Q: What surface does this nanobody cover on its target, the FKBP-type PPIase domain of Natranaerobius thermophilus trigger factor?

Target: GDRLVIDFEGYVDGEPIEGGQAENHNIELGSNQFIPGFEEQLVGSKPGEEKEVKVTFPEDYQNEELKGKEATFNVKVKEIKKKNLL

Starting nanobody: QVQLVESGGGLVQPGGSLRLSCAASGFTFTRYAMTWVRQAPGKGPEWIATIDFQGRNSYDDSTKGRFTISRDNAKNTLYLQMTSLKPEDTALYYCAKLKTFFPDHPLDAIDYRGPGTQVTVSS

A model of the two together, with the target as the first chain:
């Protein structure tokens, strides 16, 4: 899928998640490297767009403080790089 | 202050095994992805493996099947088990803390790295 460069900041119960922030983070749509449902909400995004992405951490995560919790990520899309460029 | 200290390197014969350790302190270990990178003299850094905050692993193809990344969150320690070592595995091996709990393009996402431990594979 397309590769995006994003800024994001994640929250659980209104509080920032430690380790849940980044600037200029690279994400490839379809890689399945993020929380389930995260990448799908970025499909069709445009540069400069700000989105609120809501996901739930899977119950089988080894991170006991986050598993099963709903998080909201504020995402800013900085760049979109098409996979099929010449 | 973030500290990463690698150990377990040394001189080993081809076909041998080593287990590298990386002791981490100064940050909440469980909240970040961790990675192993190696660098041979005169070459650029080469990504080996990443383990994310949930324990999901990914590996570069060159070491797949021979190297295993793992973490022990109770001991704040990252590991690299290396087997079937070859002379071309000779390098400085270092662990790195990534900027977030998600994996990124491995070399672009490094926040802090350790000083490394030397692995030399020679007859």
């Amino acid at each position: 899928g397309d590769r995006l460069v994003i800024d994001f900041e994640g929250y659980v119960d209104g509080e920032p998640i430690e380790g849940g922030q980044a600037e200029n983070h690279n994400i490839e749509l379809g890689s399945n490297q993020f929380i389930p449902g995260f990448e799908e909400q970025l499909v069709g995004s445009k540069p400069g767009e700000e989105k609120e992405v809501k996901v739930t951490f899977p119950e089988d995560y080894q991170n006991e403080e986050l598993k099963g919790k709903e998080a909201t990520f504020n995402v800013k899309v900085k760049e979109i790089k098409k996979k099929n460029l010449l | 202050q973030v500290q990463l200290v690698e150990s377990g390197g040394g001189l080993v014969q081809p076909g041998g095994s080593l287990r590298l350790s990386c002791a981490a302190s100064g940050f909440t270990f469980t909240r970040y992805a961790m990675t192993w990178v190696r660098q041979a003299p005169g070459k650029g850094p080469e990504w080996i493996a990443t383990i994310d905050f949930q324990g999901r692993n990914s590996y570069d193809d060159s070491t797949k099947g021979r190297f295993t990344i793992s973490r022990d969150n109770a001991k704040n320690t990252l590991y690299l088990q290396m087997t079937s070592l070859k002379p071309e595995d000779t390098a400085l091996y270092y662990c790195a803390k990534l900027k977030t709990f998600f994996p990124d393009h491995p070399l672009d996402a490094i926040d802090y790295r350790g000083p490394g431990t030397q692995v030399t594979v020679s007859s």

A: It covers an aromatic patch, including the target's strand residues Phe8, Phe57 and Phe73, bordered by loops bearing Glu18, Gln33 and Tyr61. Numbering is sequential along each chain, not by an antibody scheme. All structures and outcomes here are computed, with no experimental confirmation. Each trial alters the reference, the best binder so far.

Q: How does aspartate 104 to serine, in CDR3, stack up against the reference?

A: Roughly level in predicted binding, so aspartate stays. Serine loses the packing against the target's Asn26, but still hydrogen-bonds to that residue's backbone and rests against His25. The negative charge seems dispensable.

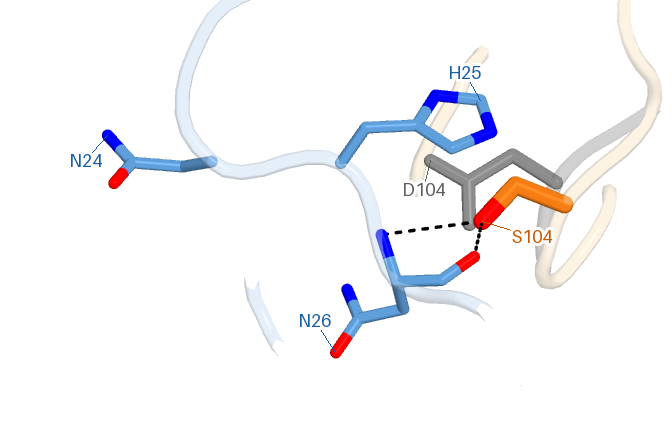
Aspartate 104 (gray) to serine (orange), with target Asn24, His25 and Asn26 in blue. In every panel, a dashed line is a polar contact in that particular model; a bond that most other predictions lack is treated as absent in the text.

Q: Does glutamine 54 to phenylalanine, in CDR2, make a weaker or stronger partner?

A: Apparently neither, as modelled, and glutamine stays. The ring trades a hydrogen bond to the target's Tyr61 for added packing against Ile35 and Phe57, while binder Phe53 loses its contact with Tyr61. Gains and losses may cancel.

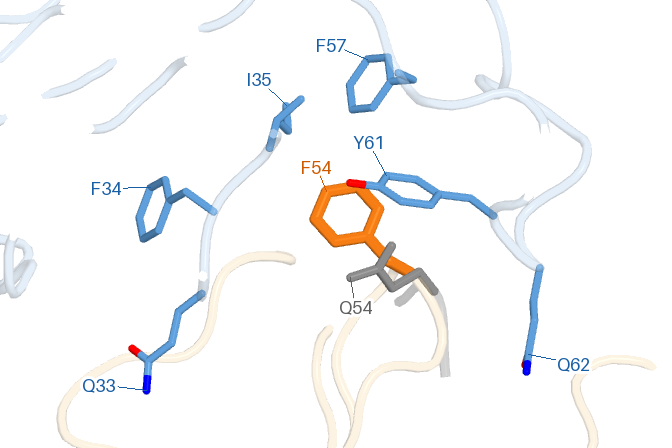
Glutamine 54 to phenylalanine, with target Ile35, Phe57 and Tyr61.

Q: Which binds more tightly, the reference or threonine 100 to leucine in CDR3?

A: The reference is predicted to. Threonine sits against the target's Phe8 and hydrogen-bonds to the Gly19 backbone. The leucine variant cannot be placed reliably, perhaps because the larger side chain lacks room.

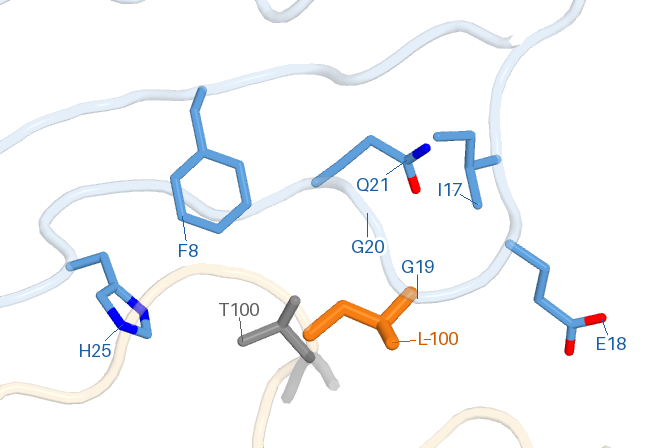
Threonine 100 to leucine, overlaid on the reference pose, with target Phe8 and Gly19.

Q: How does tyrosine 32 to tryptophan, in CDR1, look for binding?

A: Poor; predicted binding deteriorates. Tyrosine lies against the target's Glu18 and Gly19, whereas the variant's position is uncertain. A double ring may be too broad to lie along this loop.

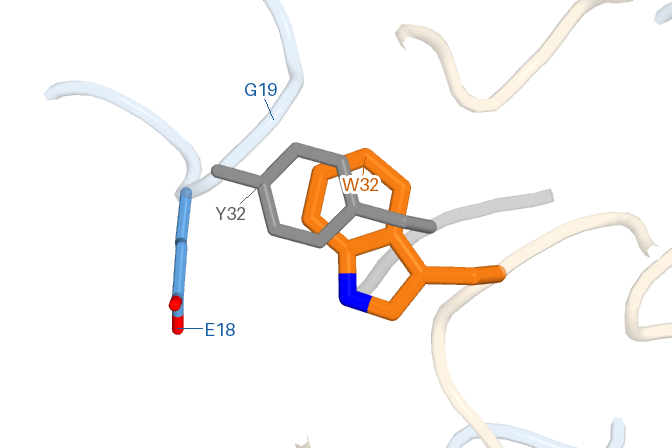
Tyrosine 32 to tryptophan, with target Glu18 and Gly19.

Q: Where does phenylalanine 101 to threonine, in CDR3, stand against the reference?

A: Behind it in computed binding. Phenylalanine nestles among the target's Ile17, Gly19, Gly20, Phe57, Leu66 and Phe73, with a backbone hydrogen bond to Gly19. The variant has no dependable pose, and a small polar residue probably cannot fill that greasy space.

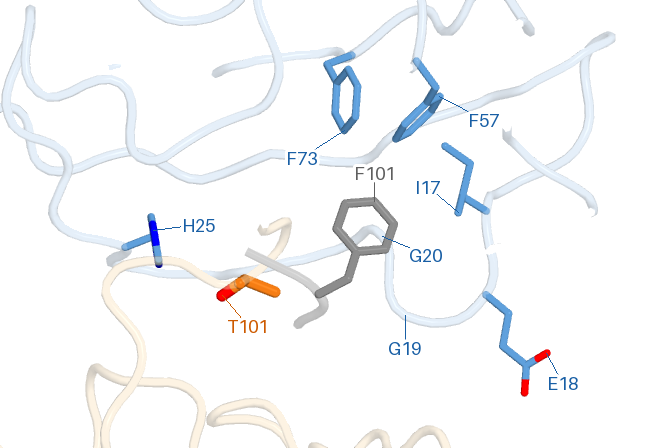
Phenylalanine 101 to threonine, with target Ile17, Gly19, Phe57 and Phe73.

Q: Is the variant with proline 103 to asparagine, in CDR3, a weaker or stronger partner?

A: Neither, by prediction, so proline remains. Its backbone hydrogen bond to the target's His25 and packing against Gln33 give way to glancing contacts with those residues and Phe34. The contacts do not explain why this costs so little.

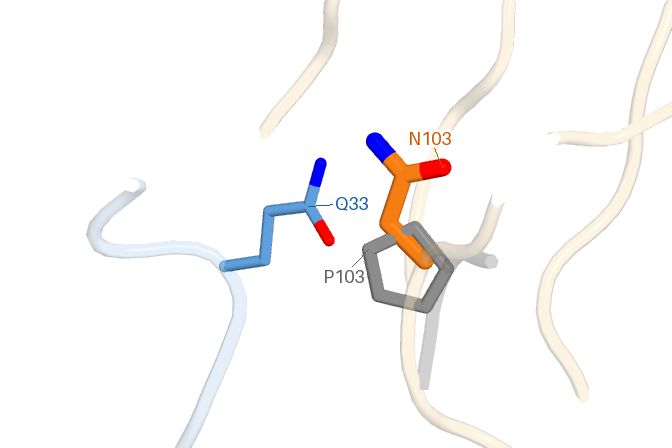
Proline 103 to asparagine, with target Gln33.

Q: Compare threonine 100 to serine with the reference: which binds more tightly?

A: The serine variant, as modelled, and it becomes the reference. Threonine's packing against the target's Phe8 and hydrogen bond to Gly19 fade to light contacts with these and with Gln21, Ala22 and His25. That alone explains no gain, though shedding a methyl group may ease a tight fit.

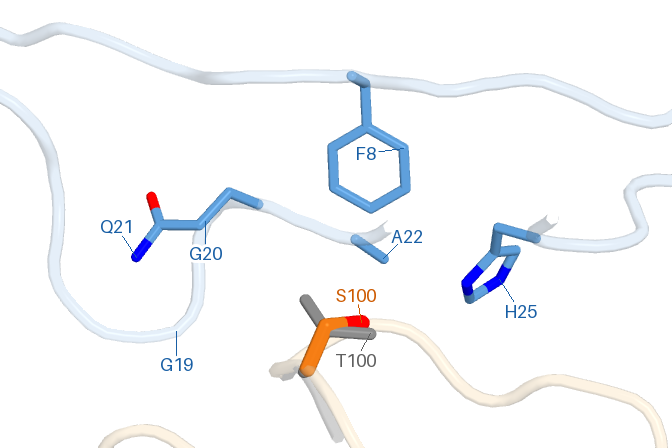
Threonine 100 to serine, with target Phe8, Gly19, Gln21, Ala22 and His25.

Q: How does proline 103 to leucine look?

A: Very poor; expected binding falls sharply. Proline's backbone hydrogen-bonds to the target's His25, while the leucine variant finds no clear placement. Leucine may crowd the site while also removing proline's restraint on the loop.

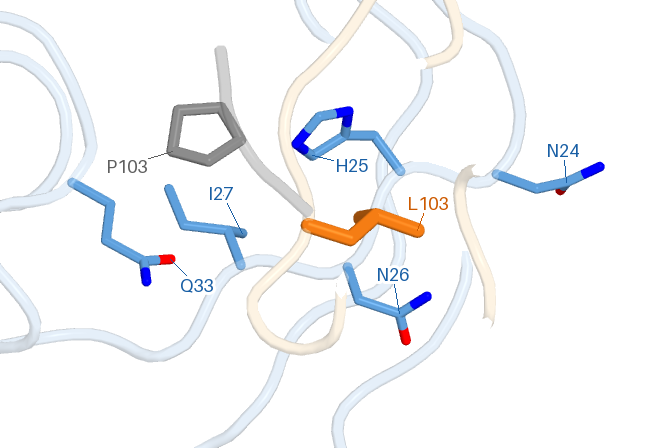
Proline 103 to leucine, overlaid on the reference pose, with target His25 and Gln33.

Q: How does phenylalanine 102 to valine, in CDR3, stack up?

A: Far behind the reference in predicted binding. The ring fits among the target's Phe8, Phe34, Ile35 and Phe73, and with valine the arrangement becomes uncertain. Valine is hydrophobic too, but probably too short to reach across this cluster.

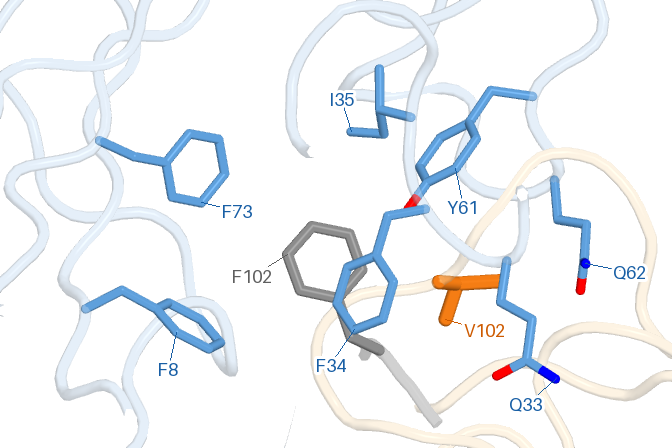
Phenylalanine 102 to valine, with target Phe8, Phe34, Ile35 and Phe73.

Q: Does phenylalanine 53 to tyrosine, in CDR2, give a weaker or stronger partner?

A: Weaker, the prediction suggests. Tyrosine keeps the packing against the target's Tyr61 and adds a hydrogen bond to it, but loses Phe57. Binder Thr28 also gains a backbone hydrogen bond to target Glu18. The new bonds may not repay the cost of bringing a hydroxyl to a largely nonpolar spot.

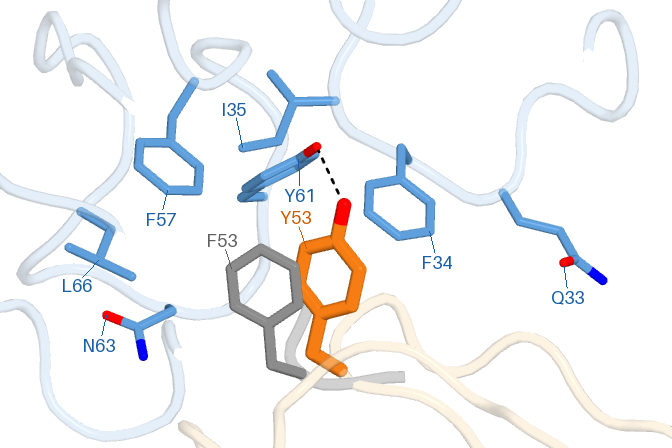
Phenylalanine 53 to tyrosine, with target Phe57 and Tyr61.

Q: Which holds the target more tightly, phenylalanine 102 to proline or the reference?

A: The reference, by a wide computed margin. The variant has no trustworthy pose. Proline offers no aromatic ring for the target's Phe8, Phe34, Ile35 and Phe73, and may also bend CDR3. As with valine, the missing ring is the likely problem.

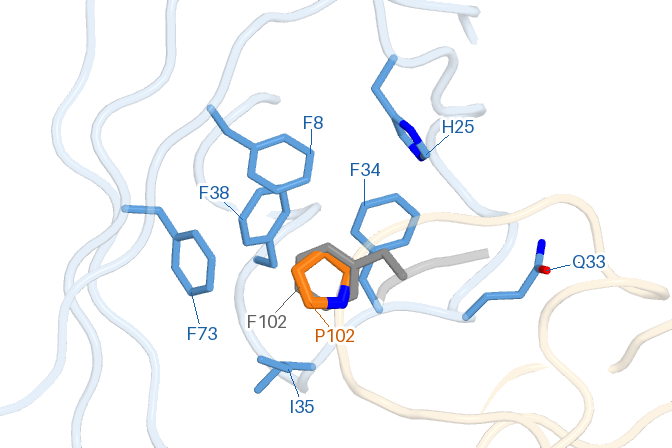
Phenylalanine 102 to proline, with target Phe8, Phe34, Ile35 and Phe73.

Q: What is the outlook for arginine 31 to tyrosine, in CDR1?

A: Poor; modelled binding weakens. Arginine forms a salt bridge with the target's Glu65, hydrogen-bonds to the Glu18 backbone and leans on Glu18 and Leu66. Tyrosine's contacts are unresolved, but a flexible, positive side chain plausibly suits this acidic rim better.

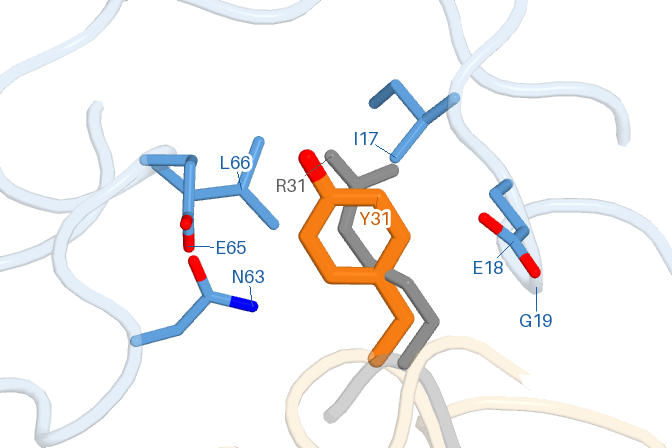
Arginine 31 to tyrosine, with target Glu18, Glu65 and Leu66.

Q: With binder Ser100 in place, how does phenylalanine 101 to threonine compare?

A: Far behind the reference in predicted binding. Here the ring meets the target's Gly19, Gly20, Phe57 and Phe73, and threonine again leaves the binder's placement in doubt. The neighbouring serine does not appear to make the ring expendable.

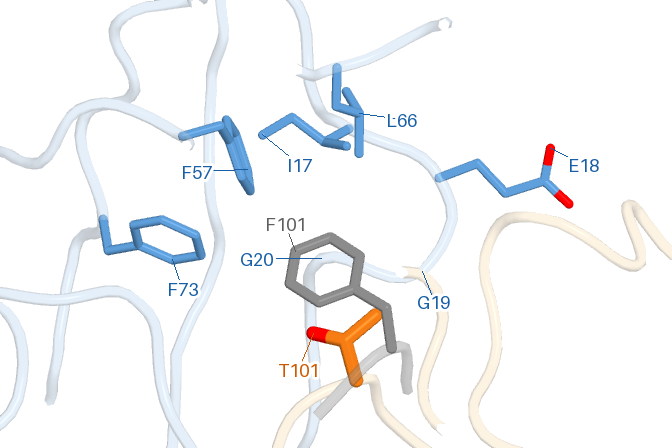
Phenylalanine 101 to threonine, overlaid on the reference pose, with target Gly19, Gly20, Phe57 and Phe73.

Q: Does proline 106 to serine, in CDR3, make a weaker or stronger partner?

A: Stronger, by prediction, and the substitution is carried forward. Proline has no consistent target contact, and serine only grazes the target's Asn26. Direct contacts explain little; a freer backbone might let CDR3 settle better.

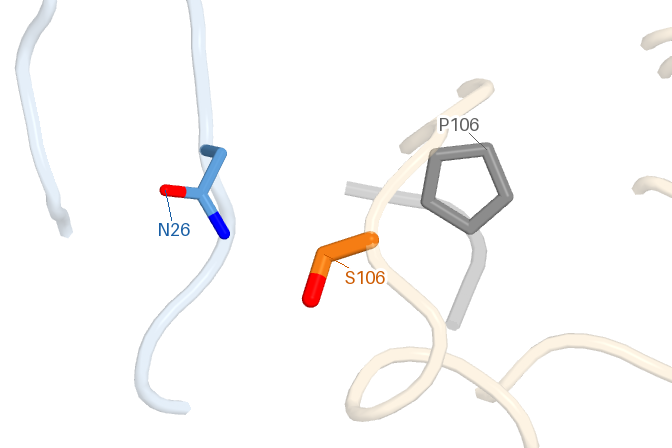
Proline 106 to serine, with the earlier binder overlaid on the new pose beside target Asn26.

Q: Compare phenylalanine 53 to valine with the reference: which binds more tightly?

A: The valine variant is expected to, and it becomes the reference. Phenylalanine contacts the target's Phe57, Tyr61, Asn63 and Leu66, whereas valine meets Tyr61 and Gln62. Binder Thr30 now presses against target Gln62 and Asn63, and hydrogen-bonds to Asn63 through its side chain instead of its backbone. Binder Thr28 loses its bond to target Glu18. The smaller residue may let this target loop sit more snugly against the binder.

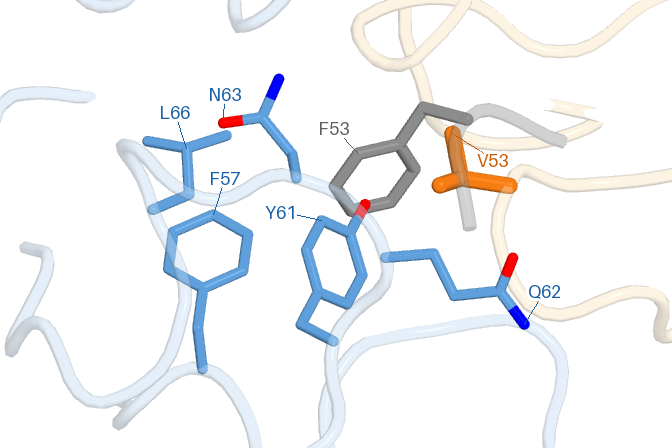
Phenylalanine 53 to valine, with target Phe57, Tyr61, Gln62 and Asn63.

Q: How does serine 100 to lysine look for binding?

A: Very poor; computed binding drops steeply. Serine now tucks against the target's Phe8, while the lysine variant cannot be positioned with confidence. Together with leucine, this suggests a cramped site, where burying a charge would add to the cost.

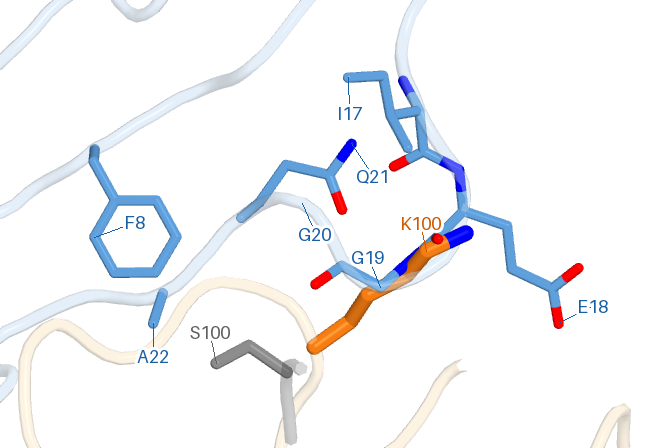
Serine 100 to lysine, overlaid on the reference pose, with target Phe8, Gly19 and Ala22.

Q: Where does serine 58 to phenylalanine, in CDR2, stand against the reference?

A: Far behind it in modelled binding. Serine merely brushes the target's Gln33, and phenylalanine lies firmly against it. Binder Thr28, Gln54 and Arg56 gain hydrogen bonds, but binder Thr30 loses its hold on target Gln62 and Asn63. The ring may shift the binder, so that added contacts come at the expense of more useful ones.

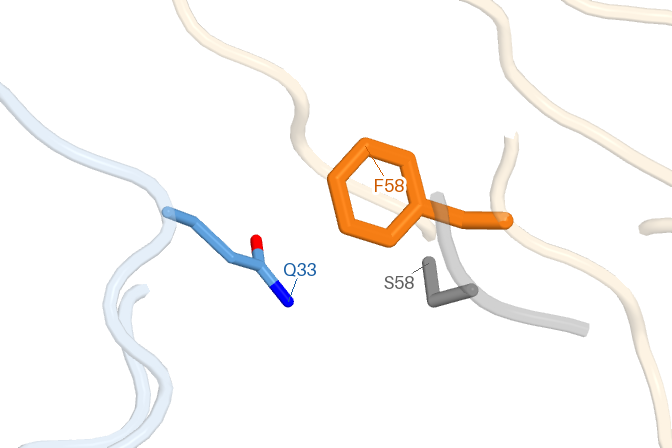
Serine 58 to phenylalanine, with target Gln33.

Q: On the current reference, does proline 103 to asparagine give a weaker or stronger partner?

A: Weaker this time, the prediction indicates. The backbone bond to target His25 and packing against Gln33 again dwindle. Binder Phe101 trades target Ile17 for Phe34, and binder Phe102 trades target Ile35 for His25. Binder Ser100 leaves target Phe8, while binder Asp104 gains a hydrogen bond to His25. A substitution tolerated earlier seems to disturb the loop's fit in this setting.

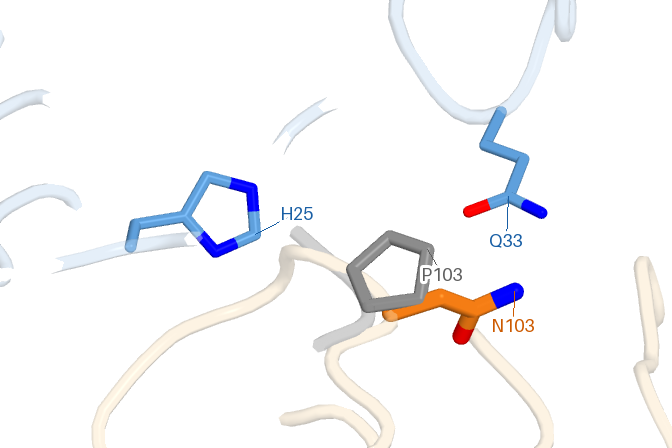
Proline 103 to asparagine, with target His25 and Gln33.

Q: Which binds more tightly, threonine 30 to histidine in CDR1 or the reference?

A: The reference, by a large predicted margin. Threonine fits against the target's Gln62 and Asn63 and hydrogen-bonds to the latter, which histidine only skims. Binder Thr28 regains its bond to target Glu18, but binder Arg31 and Val53 lose packing against target Leu66 and Gln62 respectively, and binder Tyr32 loses its bond to Glu18. The bulkier ring probably unseats this edge of the interface.

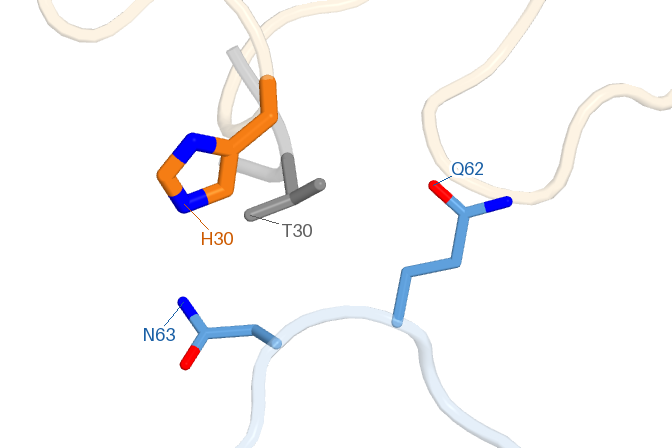
Threonine 30 to histidine, with target Gln62 and Asn63.

Q: Which design comes out best overall?

A: The one combining threonine 100 to serine, proline 106 to serine and phenylalanine 53 to valine. Its predicted binding is far better than the starting nanobody's, and its interface is modelled with confidence.

Best design: QVQLVESGGGLVQPGGSLRLSCAASGFTFTRYAMTWVRQAPGKGPEWIATIDVQGRNSYDDSTKGRFTISRDNAKNTLYLQMTSLKPEDTALYYCAKLKSFFPDHSLDAIDYRGPGTQVTVSS

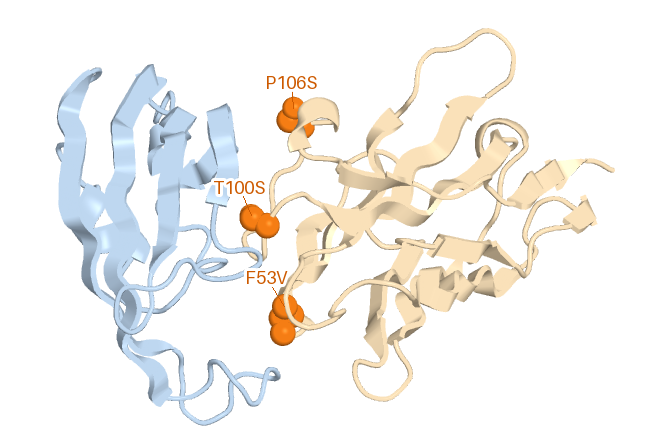
The whole complex, with the target pale blue, the binder pale orange and side chains that differ from the start as orange spheres.

Q: What does this target want from a binder?

A: The predictions favor aromatic rings at binder positions 101 and 102. The first lies against the target's Gly19 loop, Phe57 and Phe73, and the second among its Phe8, Phe34, Ile35, Phe38 and Phe73. In the same binder loop, they favor a very small residue at 100, proline at 103 and serine over proline at 106.

Around that core, they favor a compact hydrogen-bonding threonine at binder position 30 for target Asn63, arginine at 31 for target Glu18 and Glu65, tyrosine at 32 along target Glu18 and Gly19, and a modest hydrophobic valine at 53 beside target Tyr61. Binder positions 54 and 104 each tolerate the one alternative tried.

They argue against removing either central ring, giving up the arginine, or adding bulk at binder positions 30, 32, 53, 58, 100 and 103.